# Tuning an antibody Fv against a DUF4286 family protein

Target, a DUF4286 family protein: MISYNVSVTIDSEIEQEWVEWMKTIHIPDVMATGCFTEYRFYKLMKPEDEEGLTFIMQYKALTMEDYHRYSTDHAPALQQETHKRYKDRFVAFRTIMVEV

Starting antibody Fv: VH: QVQLQQSDAELVKPGASVKISCKASGYTSKSGQVHWAKQKPEQGLEWIGYINTYSGNTKYNEKFKGKATLTADKSSSTAYMQLNSLTSEDSAVYFCKREPLDHWGQGTTLTVSS VL: DIQMTQSPASLSVSVGETVTITCRASENIYDEVAWYQQKQGKSPQLLVYARQLLEDGVPSRFSGSGSGTQYSLKINSLQSEDFGSYYCQHRSEQSITFGGGTRLEIK

Backbone model:
């Protein structure tokens, strides 16, 4: 089992809109690629005095080949959609993990 | 009209300290990170660190720990970088850049000369 | 920290030629690469972000590509205003890393 994890820190002013867009548009589009079998969507709990809101999406793929198909065939268009809509309002980074 | 205005060029003696400012105007959001970069003449860009202007949290490139100190004043939307114990190696143009928006200040030239 | 190795360090080319500048990251950066142009005496200006997205107002002769640890900026049909320095950049939540730069001379 492969976990594709995306950590996204957003401008706090867009939280409600961004979360709604993630739940109703972006995550469904990612899942519709057929590369992942499930997802989890978390808000990172931070100290009160820290700026920005961080969210973590975990997408589960059965195999590394499924993730590579996502990365090659689907990720560019989906990432481009996010950058066009929320340019300058977020920062993301990604990790790939294998279940042990 | 979003702008980052840096303080004027500085000519200083070795061993002194200098404080460079970066004032943001035209922003509606107070959230963001102000990054600082160094560029020696005809050389590349070197990242110094950032300060989160809301929380005051900082992160430094290890090379610049002890050399640079980053601070911010939320009420004036101004970030500061203090450079200590100046030597000729510190002579450079210093840029600020605010994120998540991709805007750069105009640069501040520092000349360290005896 | 992630390191970005940029090549070539300098390049001399004629107007109308096609140029490719490359960056290699020390680990996978998931297409999170930007490319900047810097004219002498000026601050850097963003050309490309998220590997392939053009900043508004940037001519379509600029394009970005790559994946994993290998990324490129391509300039088709070079114009005289394209000379200057070019930098790749990767930003993580913790740091910014620039490539060493490429000085592009038109001749």
């Amino acid at each position: 089992m492969i976990s594709y994890n995306v950590s996204v820190t957003i401008d706090s002013e867009i939280e409600q809109e961004w979360v709604e867009w993630m739940k109703t548009i972006h995550i469904p589009d990612v899942m519709a690629t057929g590369c992942f079998t499930e997802y989890r969507f978390y808000k990172l709990m931070k100290p009160e005095d820290e700026e920005g809101l961080t969210f973590i999406m975990q997408y589960k793929a059965l195999t590394m080949e499924d993730y590579h198909r996502y990365s090659t065939d689907h990720a560019p268009a989906l990432q481009q959609e996010t950058h066009k809509r929320y340019k300058d309002r977020f920062v993301a980074f990604r990790t790939i993990m294998v279940e042990v | 009209q979003v702008q980052l205005q840096q303080s004027d060029a500085e000519l200083v003696k070795p061993g002194a300290s200098v404080k460079i400012s970066c004032k943001a105007s035209g922003y509606t959001s107070k959230s963001g990170q102000v990054h600082w970069a160094k560029q020696k003449p005809e050389q590349g860009l070197e990242w110094i660190g950032y300060i989160n202007t809301y929380s005051g949290n900082t992160k430094y490139n290890e090379k610049f720990k002890g050399k640079a100190t980053l601070t911010a004043d939320k009420s004036s939307s101004t970030a500061y970088m203090q450079l200590n114990s100046l030597t000729s190696e510190d002579s450079a143009v210093y840029f600020c850049k605010r994120e998540p928006l991709d805007h750069w200040g105009q640069g501040t030239t520092l000349t360290v000369s005896s | 920290d992630i390191q970005m190795t940029q090549s070539p360090a300098s390049l001399s080319v004629s107007v109308g030629e096609t140029v490719t500048i490359t960056c290699r990251a020390s680990e996978n950066i998931y297409d999170e690469v930007a490319w900047y142009q810097q004219k002498q005496g000026k601050s850097p200006q963003l050309l490309v972000y998220a590997r392939q997205l053009l900043e508004d107002g940037v001519p379509s002769r600029f394009s970005g590509s790559g994946s994993g640890t290998q990324y490129s900026l391509k300039i088709n049909s070079l114009q005289s205003e394209d000379f200057g320095s070019y930098y790749c950049q990767h930003r993580s939540e913790q740091s910014i890393t620039f490539g060493g730069g490429t000085r592009l001379e038109i001749k």

Binder residues carry the prefix HC (heavy chain) or LC (light chain), and unprefixed residues belong to the target. Numbering runs sequentially along each chain rather than following an antibody scheme. Every structure and binding verdict here came from computation, not experiment.

The site spanned helix, strand and loop. On the helical part, LC Y49 and LC A50 lay against H83, and LC L53 against Q80. On the strands, LC Y30 covered R94 and I96, LC R91 met V91, and LC E93 touched F93 and hydrogen-bonded to T9. Salt bridges joined LC E32 to R94 and LC E55 to K87. Among the loops, HC P100 and HC L101 rested on D88, and HC N52 and HC Y54 on E51.

A script chose the mutations, applying each step to the best design so far, called the incumbent.

## 1. HC S29→V, LC Y30→N and LC R51→G

The variant with HC S29→V, LC Y30→N and LC R51→G was predicted to bind less strongly than the starting design, which stayed the incumbent. No reliable pose emerged. HC S29 had only grazed D11 and E13, and LC R51 had grazed P76, whereas LC Y30 had packed against R94 and I96. Losing that ring was a plausible cause, although the mutations were not separated.

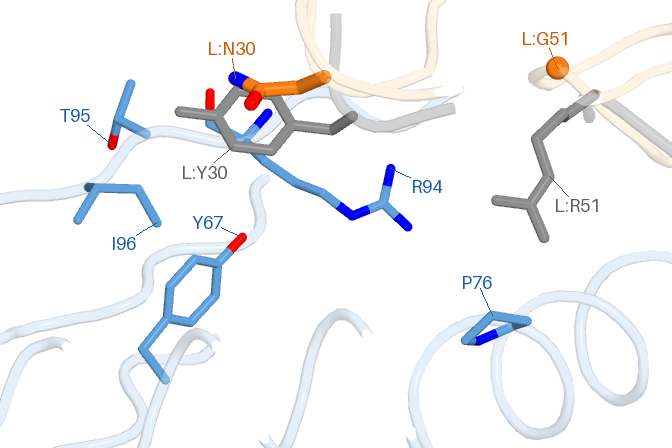
LC Y30→N and LC R51→G laid onto the earlier pose near P76, R94 and I96, with old side chains gray, new ones orange and target residues blue. Dashes in these pictures mark polar contacts in a single prediction; the text goes by what most predictions agree on, which may be fewer bonds.

## 2. HC P100→N

When HC P100→N was introduced, the computed verdict was improvement, and the variant became the incumbent. The CDR-H3 proline had rested against D88 and R89. Asparagine stayed against D88 and hydrogen-bonded to its backbone, which a proline side chain cannot do. Nearby, HC D102 gained a salt bridge with K87, though it also approached the like-charged D88. This target loop seemed to reward a polar partner.

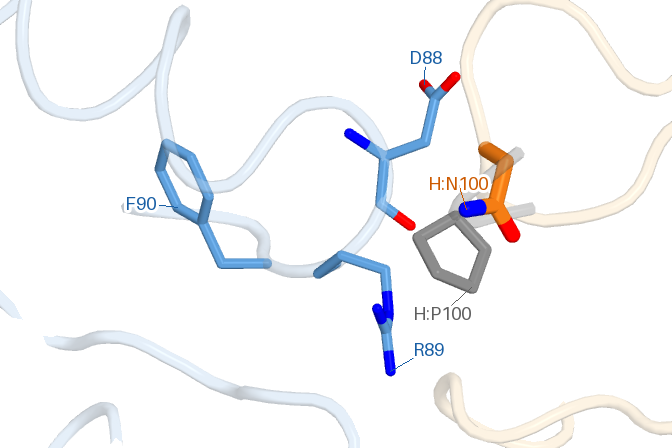
HC P100→N beside D88, R89 and F90.

## 3. HC S31→L and LC Y30→N

After HC S31→L and LC Y30→N, predicted binding deteriorated sharply, and both were dropped. The variant could not be placed with confidence. HC S31, in CDR-H1, had made no steady contact, while LC Y30, in CDR-L1, had lain against R94 and bonded through its backbone to Q79. Two setbacks now shared LC Y30→N, which cast suspicion on it without isolating it.

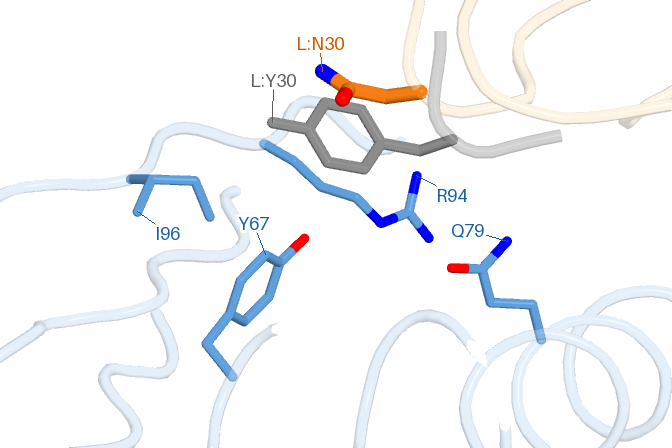
LC Y30→N laid onto the earlier pose near Q79, R94 and I96.

## 4. HC S31→D and HC Y54→W

Swapping in HC S31→D and HC Y54→W gave a much weaker predicted binder with no dependable pose, so the incumbent stood. HC Y54, in CDR-H2, had touched and hydrogen-bonded to E51. Tryptophan is bulkier and lacks the hydroxyl, and aspartate added negative charge near the acidic loop of D49, E50 and E51. Either change might have been responsible.

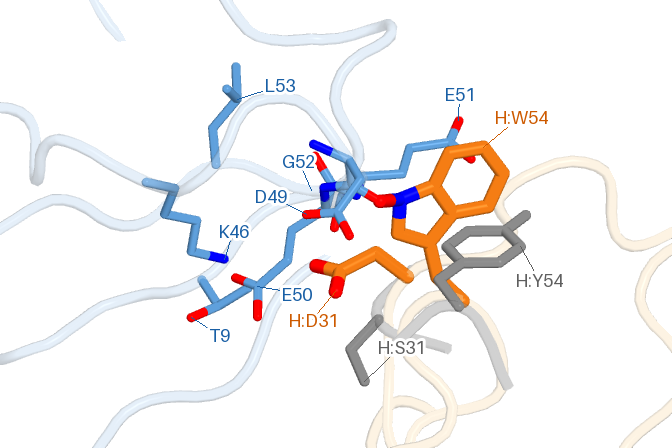
HC Y54→W and HC S31→D with K46, D49, E50 and E51.

## 5. HC Y54→N and LC R91→S

With HC Y54→N and LC R91→S in place, the binder was predicted to underperform the incumbent and was set aside. HC N54 still touched E51 but lacked the hydrogen bond. In CDR-L3, LC S91 gave up arginine's packing against V91 and merely brushed F93. The light chain also lost contacts with Q79 and Q80, and new ones with I96 and S7 apparently did not compensate.

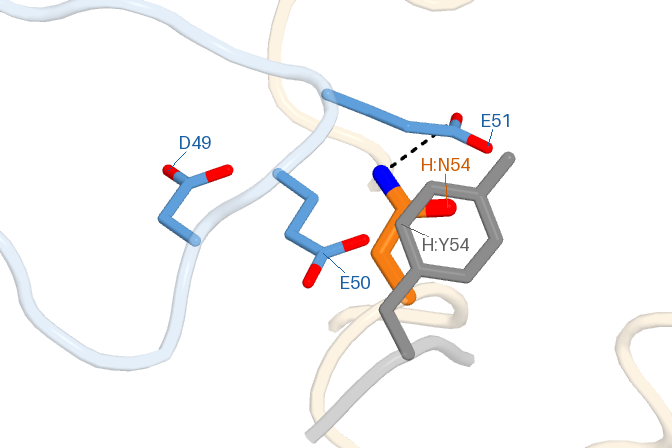
HC Y54→N beside D49, E50 and E51.

## 6. LC R91→S

For LC R91→S alone, computed binding deteriorated relative to the incumbent, which was retained. Serine made no steady target contact, suggesting that arginine's long hydrocarbon stem had supplied the reach to V91. LC Y30 picked up I96, but the salt bridge from HC D102 to K87 and the hydrogen bond from LC Q52 to Q80 disappeared. This mutation could have accounted for step 5 by itself, leaving the effect of HC Y54→N unresolved.

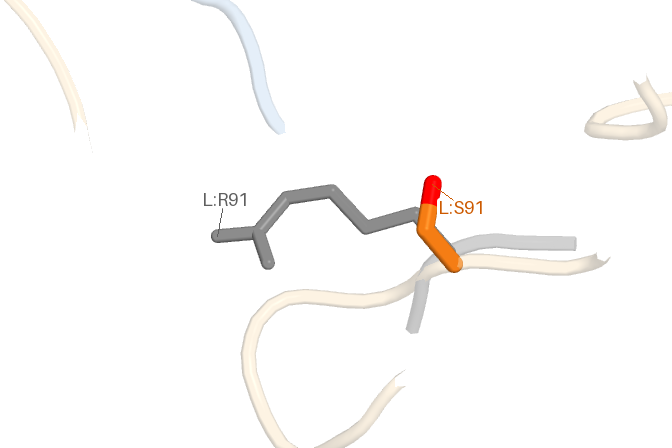
LC R91→S with the old binder laid onto the new pose and no target residue close enough to draw.

## 7. LC Y49→I and LC Q52→S

The variant with LC Y49→I and LC Q52→S was expected to bind less strongly and was not kept. At the framework position, isoleucine retained H83 but lost tyrosine's contact with K87. In CDR-L2, serine only skimmed P76, where glutamine had packed and hydrogen-bonded with Q80. The pose shifted: the heavy chain gained contacts at D49 and E51, while CDR-L1 lost contacts at Q79, H83 and R94. The longer side chains may have helped seat the light chain on the helix.

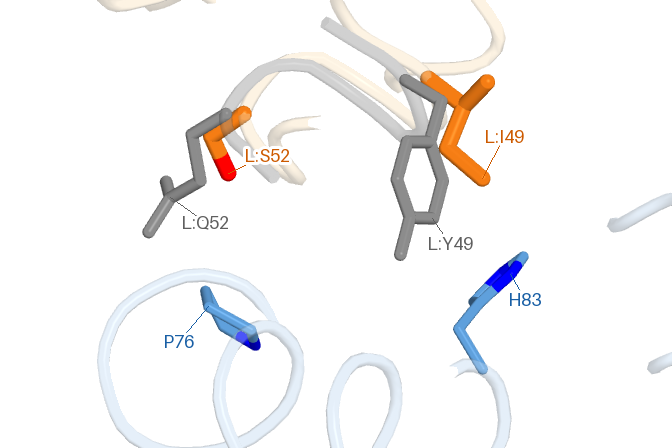
LC Y49→I and LC Q52→S near P76 and H83, with the old binder laid onto the new pose.

## 8. LC A50→H and LC S92→I

When LC A50→H and LC S92→I were introduced, the computed verdict was severe impairment, and neither was carried forward. No convincing complex formed in the model. The small methyl group of LC A50 had sat against H83, so a histidine ring may have crowded the helix. LC S92 had scarcely reached F93, but added bulk there could also have contributed.

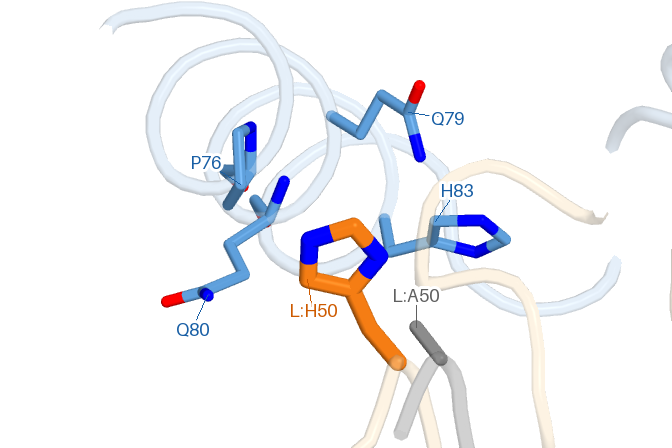
LC A50→H laid onto the earlier pose near Q79, Q80 and H83.

## 9. LC Q52→H and LC S92→M

After LC Q52→H and LC S92→M, modelled binding deteriorated greatly, leaving the incumbent unchanged. The pose was too uncertain to read. Histidine may have been unable to reproduce the flexible glutamine's hydrogen bond to Q80, or methionine may have been too large beside F93.

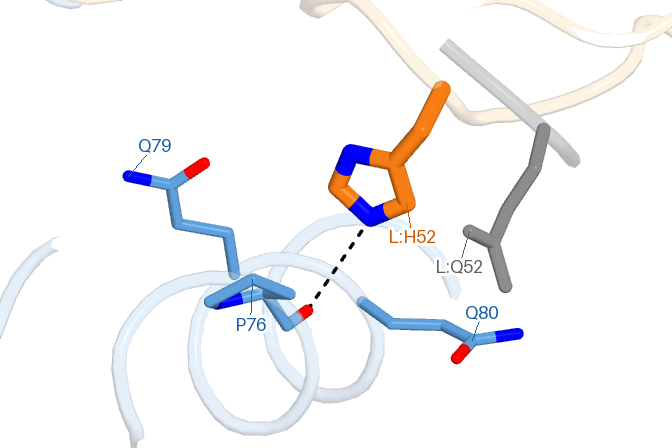
LC Q52→H with P76, Q79 and Q80.

## 10. LC A50→S

Swapping in LC A50→S left a far weaker predicted binder, which was discarded. It had no reliable pose, although the only addition was a hydroxyl on the CDR-L2 side chain facing H83. Burying a polar group without a partner is costly, and a snug nonpolar contact would fit both this result and step 8. The contacts alone did not explain so large a loss.

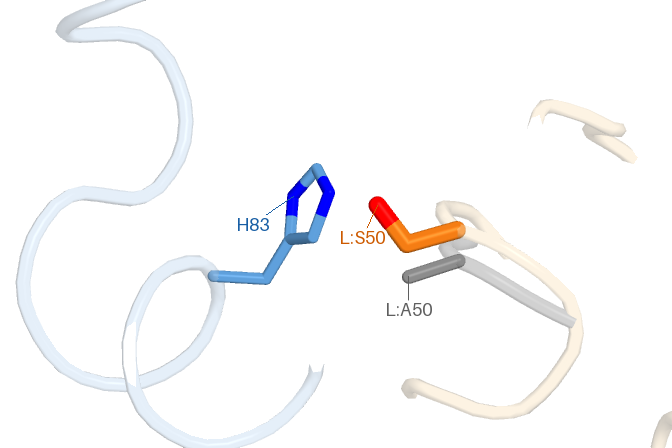
LC A50→S laid onto the earlier pose beside H83.

## 11. HC R98→Y, LC Q52→Y and LC E93→L

With HC R98→Y, LC Q52→Y and LC E93→L in place, the binder was predicted to fall far short of the incumbent, and all three were dropped. Its placement was uncertain. HC R98 had lacked a steady contact, LC E93 had leaned on F93, and LC Q52 had bonded to Q80. Every replacement of that glutamine had now accompanied a loss, though always alongside other mutations.

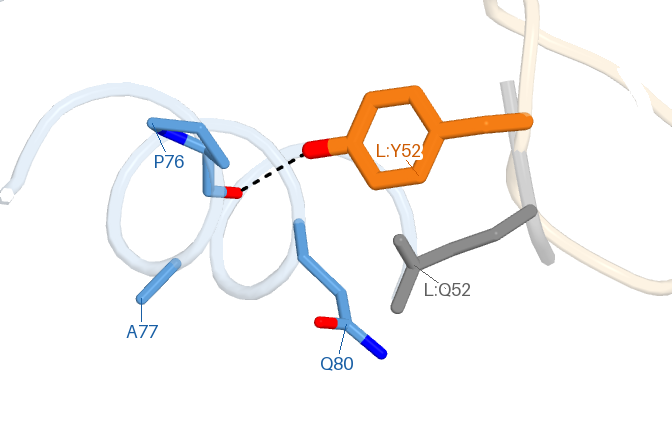
LC Q52→Y with P76, A77 and Q80.

## 12. HC S29→D and HC E99→Y

For HC S29→D with HC E99→Y, predicted binding improved relative to the incumbent, and both were adopted. HC S29 had touched E13, whereas aspartate sat near the like-charged D11, hardly an obvious benefit. In CDR-H3, tyrosine lay against V91 as glutamate had. An aromatic ring should suit that nonpolar strand residue better than a carboxylate, but the contacts did not settle which mutation helped.

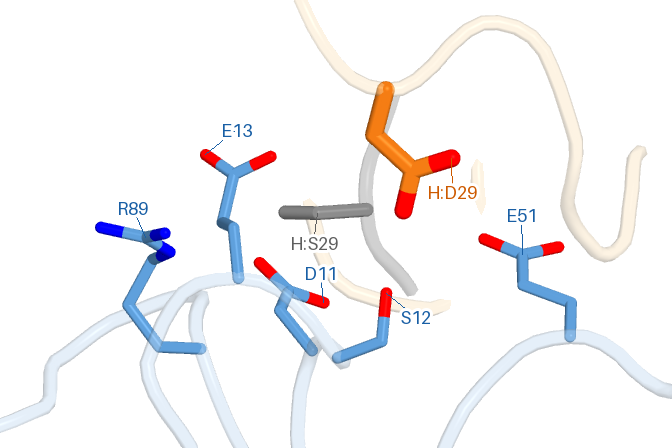
HC S29→D with D11, S12, E13 and R89.

## 13. LC E32→D and LC S92→Y

The variant with LC E32→D and LC S92→Y was predicted to bind far less strongly and was rejected. It yielded no trustworthy pose. LC E32, in CDR-L1, had linked helix and strand through a hydrogen bond to H83 and a salt bridge to R94. Aspartate kept the charge but, being one carbon shorter, may not have reached both. Tyrosine near F93 was also suspect, as the third enlargement of LC S92 to accompany a large loss.

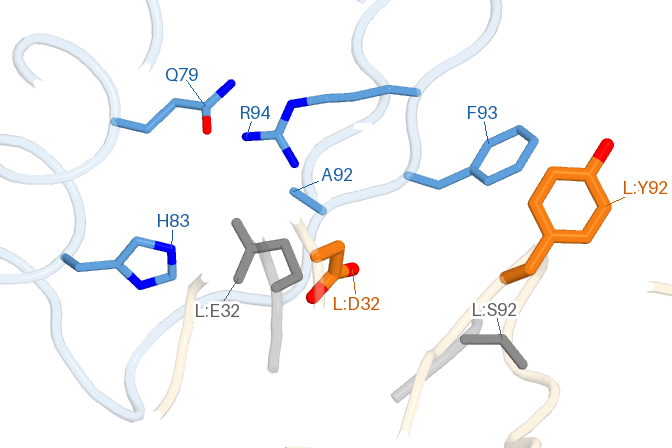
LC E32→D and LC S92→Y with H83, F93 and R94.

## 14. HC Y54→G and HC D102→Y

When HC Y54→G and HC D102→Y were introduced, the computed verdict was improvement, giving a new incumbent. HC Y54 had by then lain against D49 and E50, and glycine only brushed D49, so that ring was dispensable in this pairing. In CDR-H3, HC D102 had sat close to the like-charged D88. Tyrosine removed that charge, lay along K87 and bonded through its backbone to D88, a plausible but unisolated source of the gain. HC D29 also gained hydrogen bonds to S12, and HC Y99 reached T9.

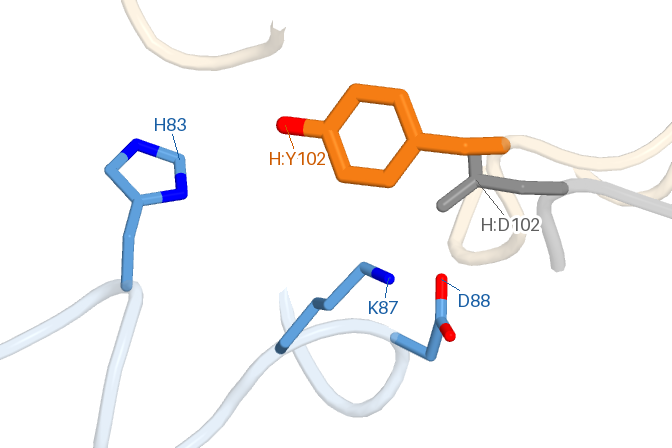
HC D102→Y with H83, K87 and D88.

## 15. HC L101→S

After HC L101→S, modelled binding improved, and the mutation was kept. The CDR-H3 leucine had pressed against D88, whereas serine hardly touched it. Taking a greasy group away from a carboxylate may have helped, as may a resettling of the heavy chain. HC K30, HC G32 and HC N52 gained contacts with E50 or E51, while HC D29 lost both its bonds to S12 and its unfavorable closeness to D11.

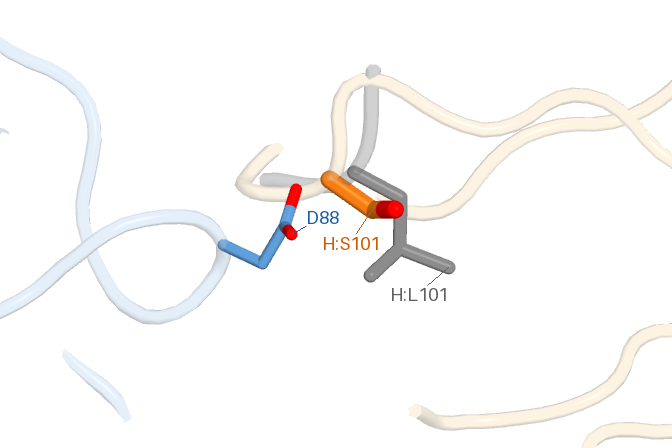
HC L101→S beside D88.

## 16. LC Y49→W and LC E55→N

Swapping in LC Y49→W and LC E55→N produced a much weaker predicted binder, so the incumbent stayed. Tryptophan preserved the contacts with H83 and K87, but in CDR-L2 asparagine reduced the K87 salt bridge to a hydrogen bond. New contacts appeared at D88 and H83, while heavy-chain contacts with E51 and T9 were lost. The missing charge pair was a likely contributor, though tryptophan's bulk could not be excluded.

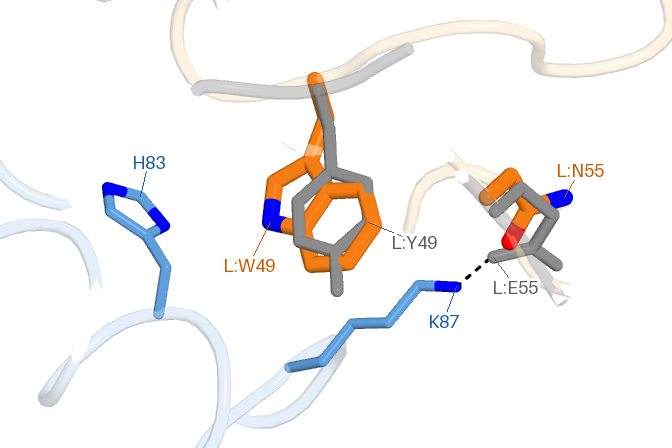
LC Y49→W and LC E55→N with H83 and K87.

## 17. HC T28→K, HC S31→L and HC N100→T

With HC T28→K, HC S31→L and HC N100→T in place, the binder was predicted to outbind the incumbent and replaced it. HC K28 lost threonine's hydrogen bond to E13 and made no steady contact, though its charge may have suited the acidic surroundings. HC L31 only grazed E51, as serine had, and its acceptance here pointed further toward LC Y30→N as the problem in step 3.

HC T100 kept the hydrogen bond to D11 that asparagine had acquired, packed against D11, R89 and F90, and paired backbone to backbone with R89. HC D29 gained a salt bridge to R89, and HC K30 a backbone bond to E13, while HC Y99 lost hydrogen bonds to I10 and D11. No single mutation could be credited.

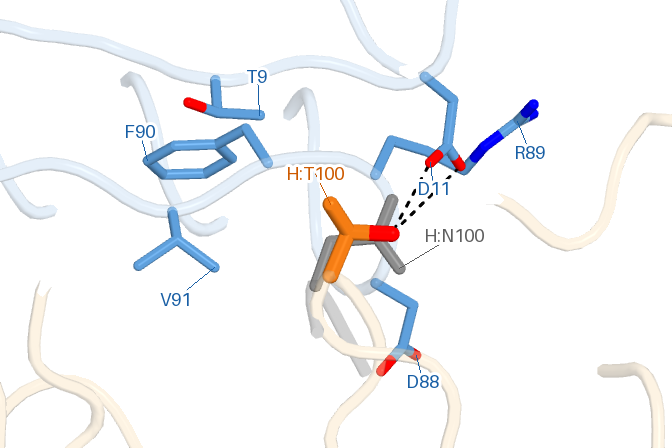
HC N100→T with D11, D88, R89 and F90.

## The resulting design

The best design overall came from step 17: VH: QVQLQQSDAELVKPGASVKISCKASGYKDKLGQVHWAKQKPEQGLEWIGYINTGSGNTKYNEKFKGKATLTADKSSSTAYMQLNSLTSEDSAVYFCKRYTSYHWGQGTTLTVSS VL: DIQMTQSPASLSVSVGETVTITCRASENIYDEVAWYQQKQGKSPQLLVYARQLLEDGVPSRFSGSGSGTQYSLKINSLQSEDFGSYYCQHRSEQSITFGGGTRLEIK

It carried HC T28→K, HC S29→D, HC S31→L, HC Y54→G, HC E99→Y, HC P100→T (by way of asparagine), HC L101→S and HC D102→Y, with the light chain unchanged. It was predicted to bind far better than the starting design, with a confidently modelled interface.

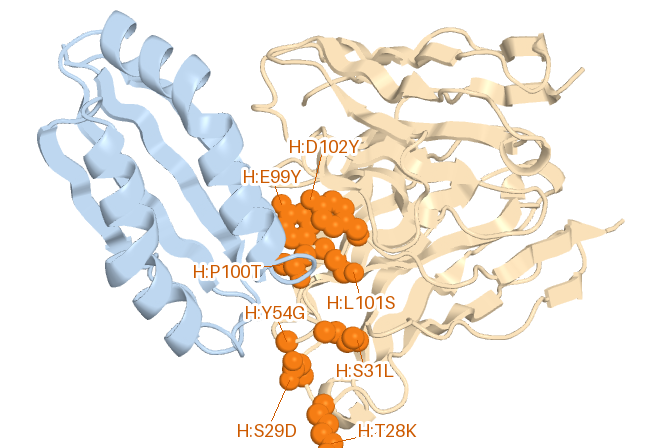
The whole final complex, with the target pale blue, the binder pale orange and side chains that differ from the start shown as orange spheres.

## What this target wants from a binder

Across the helix and strands, the predictions favored the original light chain. Single mutations gave the clearest evidence, supporting a small, nonpolar LC A50 against H83 and a long LC R91 against V91. Combined mutations suggested keeping aromatic LC Y30 on R94, LC Y49 on H83 and K87, the amide of LC Q52 at Q80, and the full-length acids LC E32 and LC E55 opposite R94 and K87.

In CDR-H3, the predictions favored small polar residues at HC 100 and HC 101, able to hydrogen-bond with D11, D88 and the R89 backbone. Flanking tyrosines, each adopted alongside another mutation, covered V91 and F93 from HC 99 and K87 from HC 102. The acidic loop from D49 to E51 was held largely by hydrogen bonds from HC G32, HC N52, HC T53, HC S55 and HC N57, without a ring at HC 54.

On these predictions, the things to avoid were shortening the light chain's contacting side chains, neutralizing LC E55, adding bulk or polarity at LC 50, placing leucine or an acid against D88, and possibly enlarging LC S92.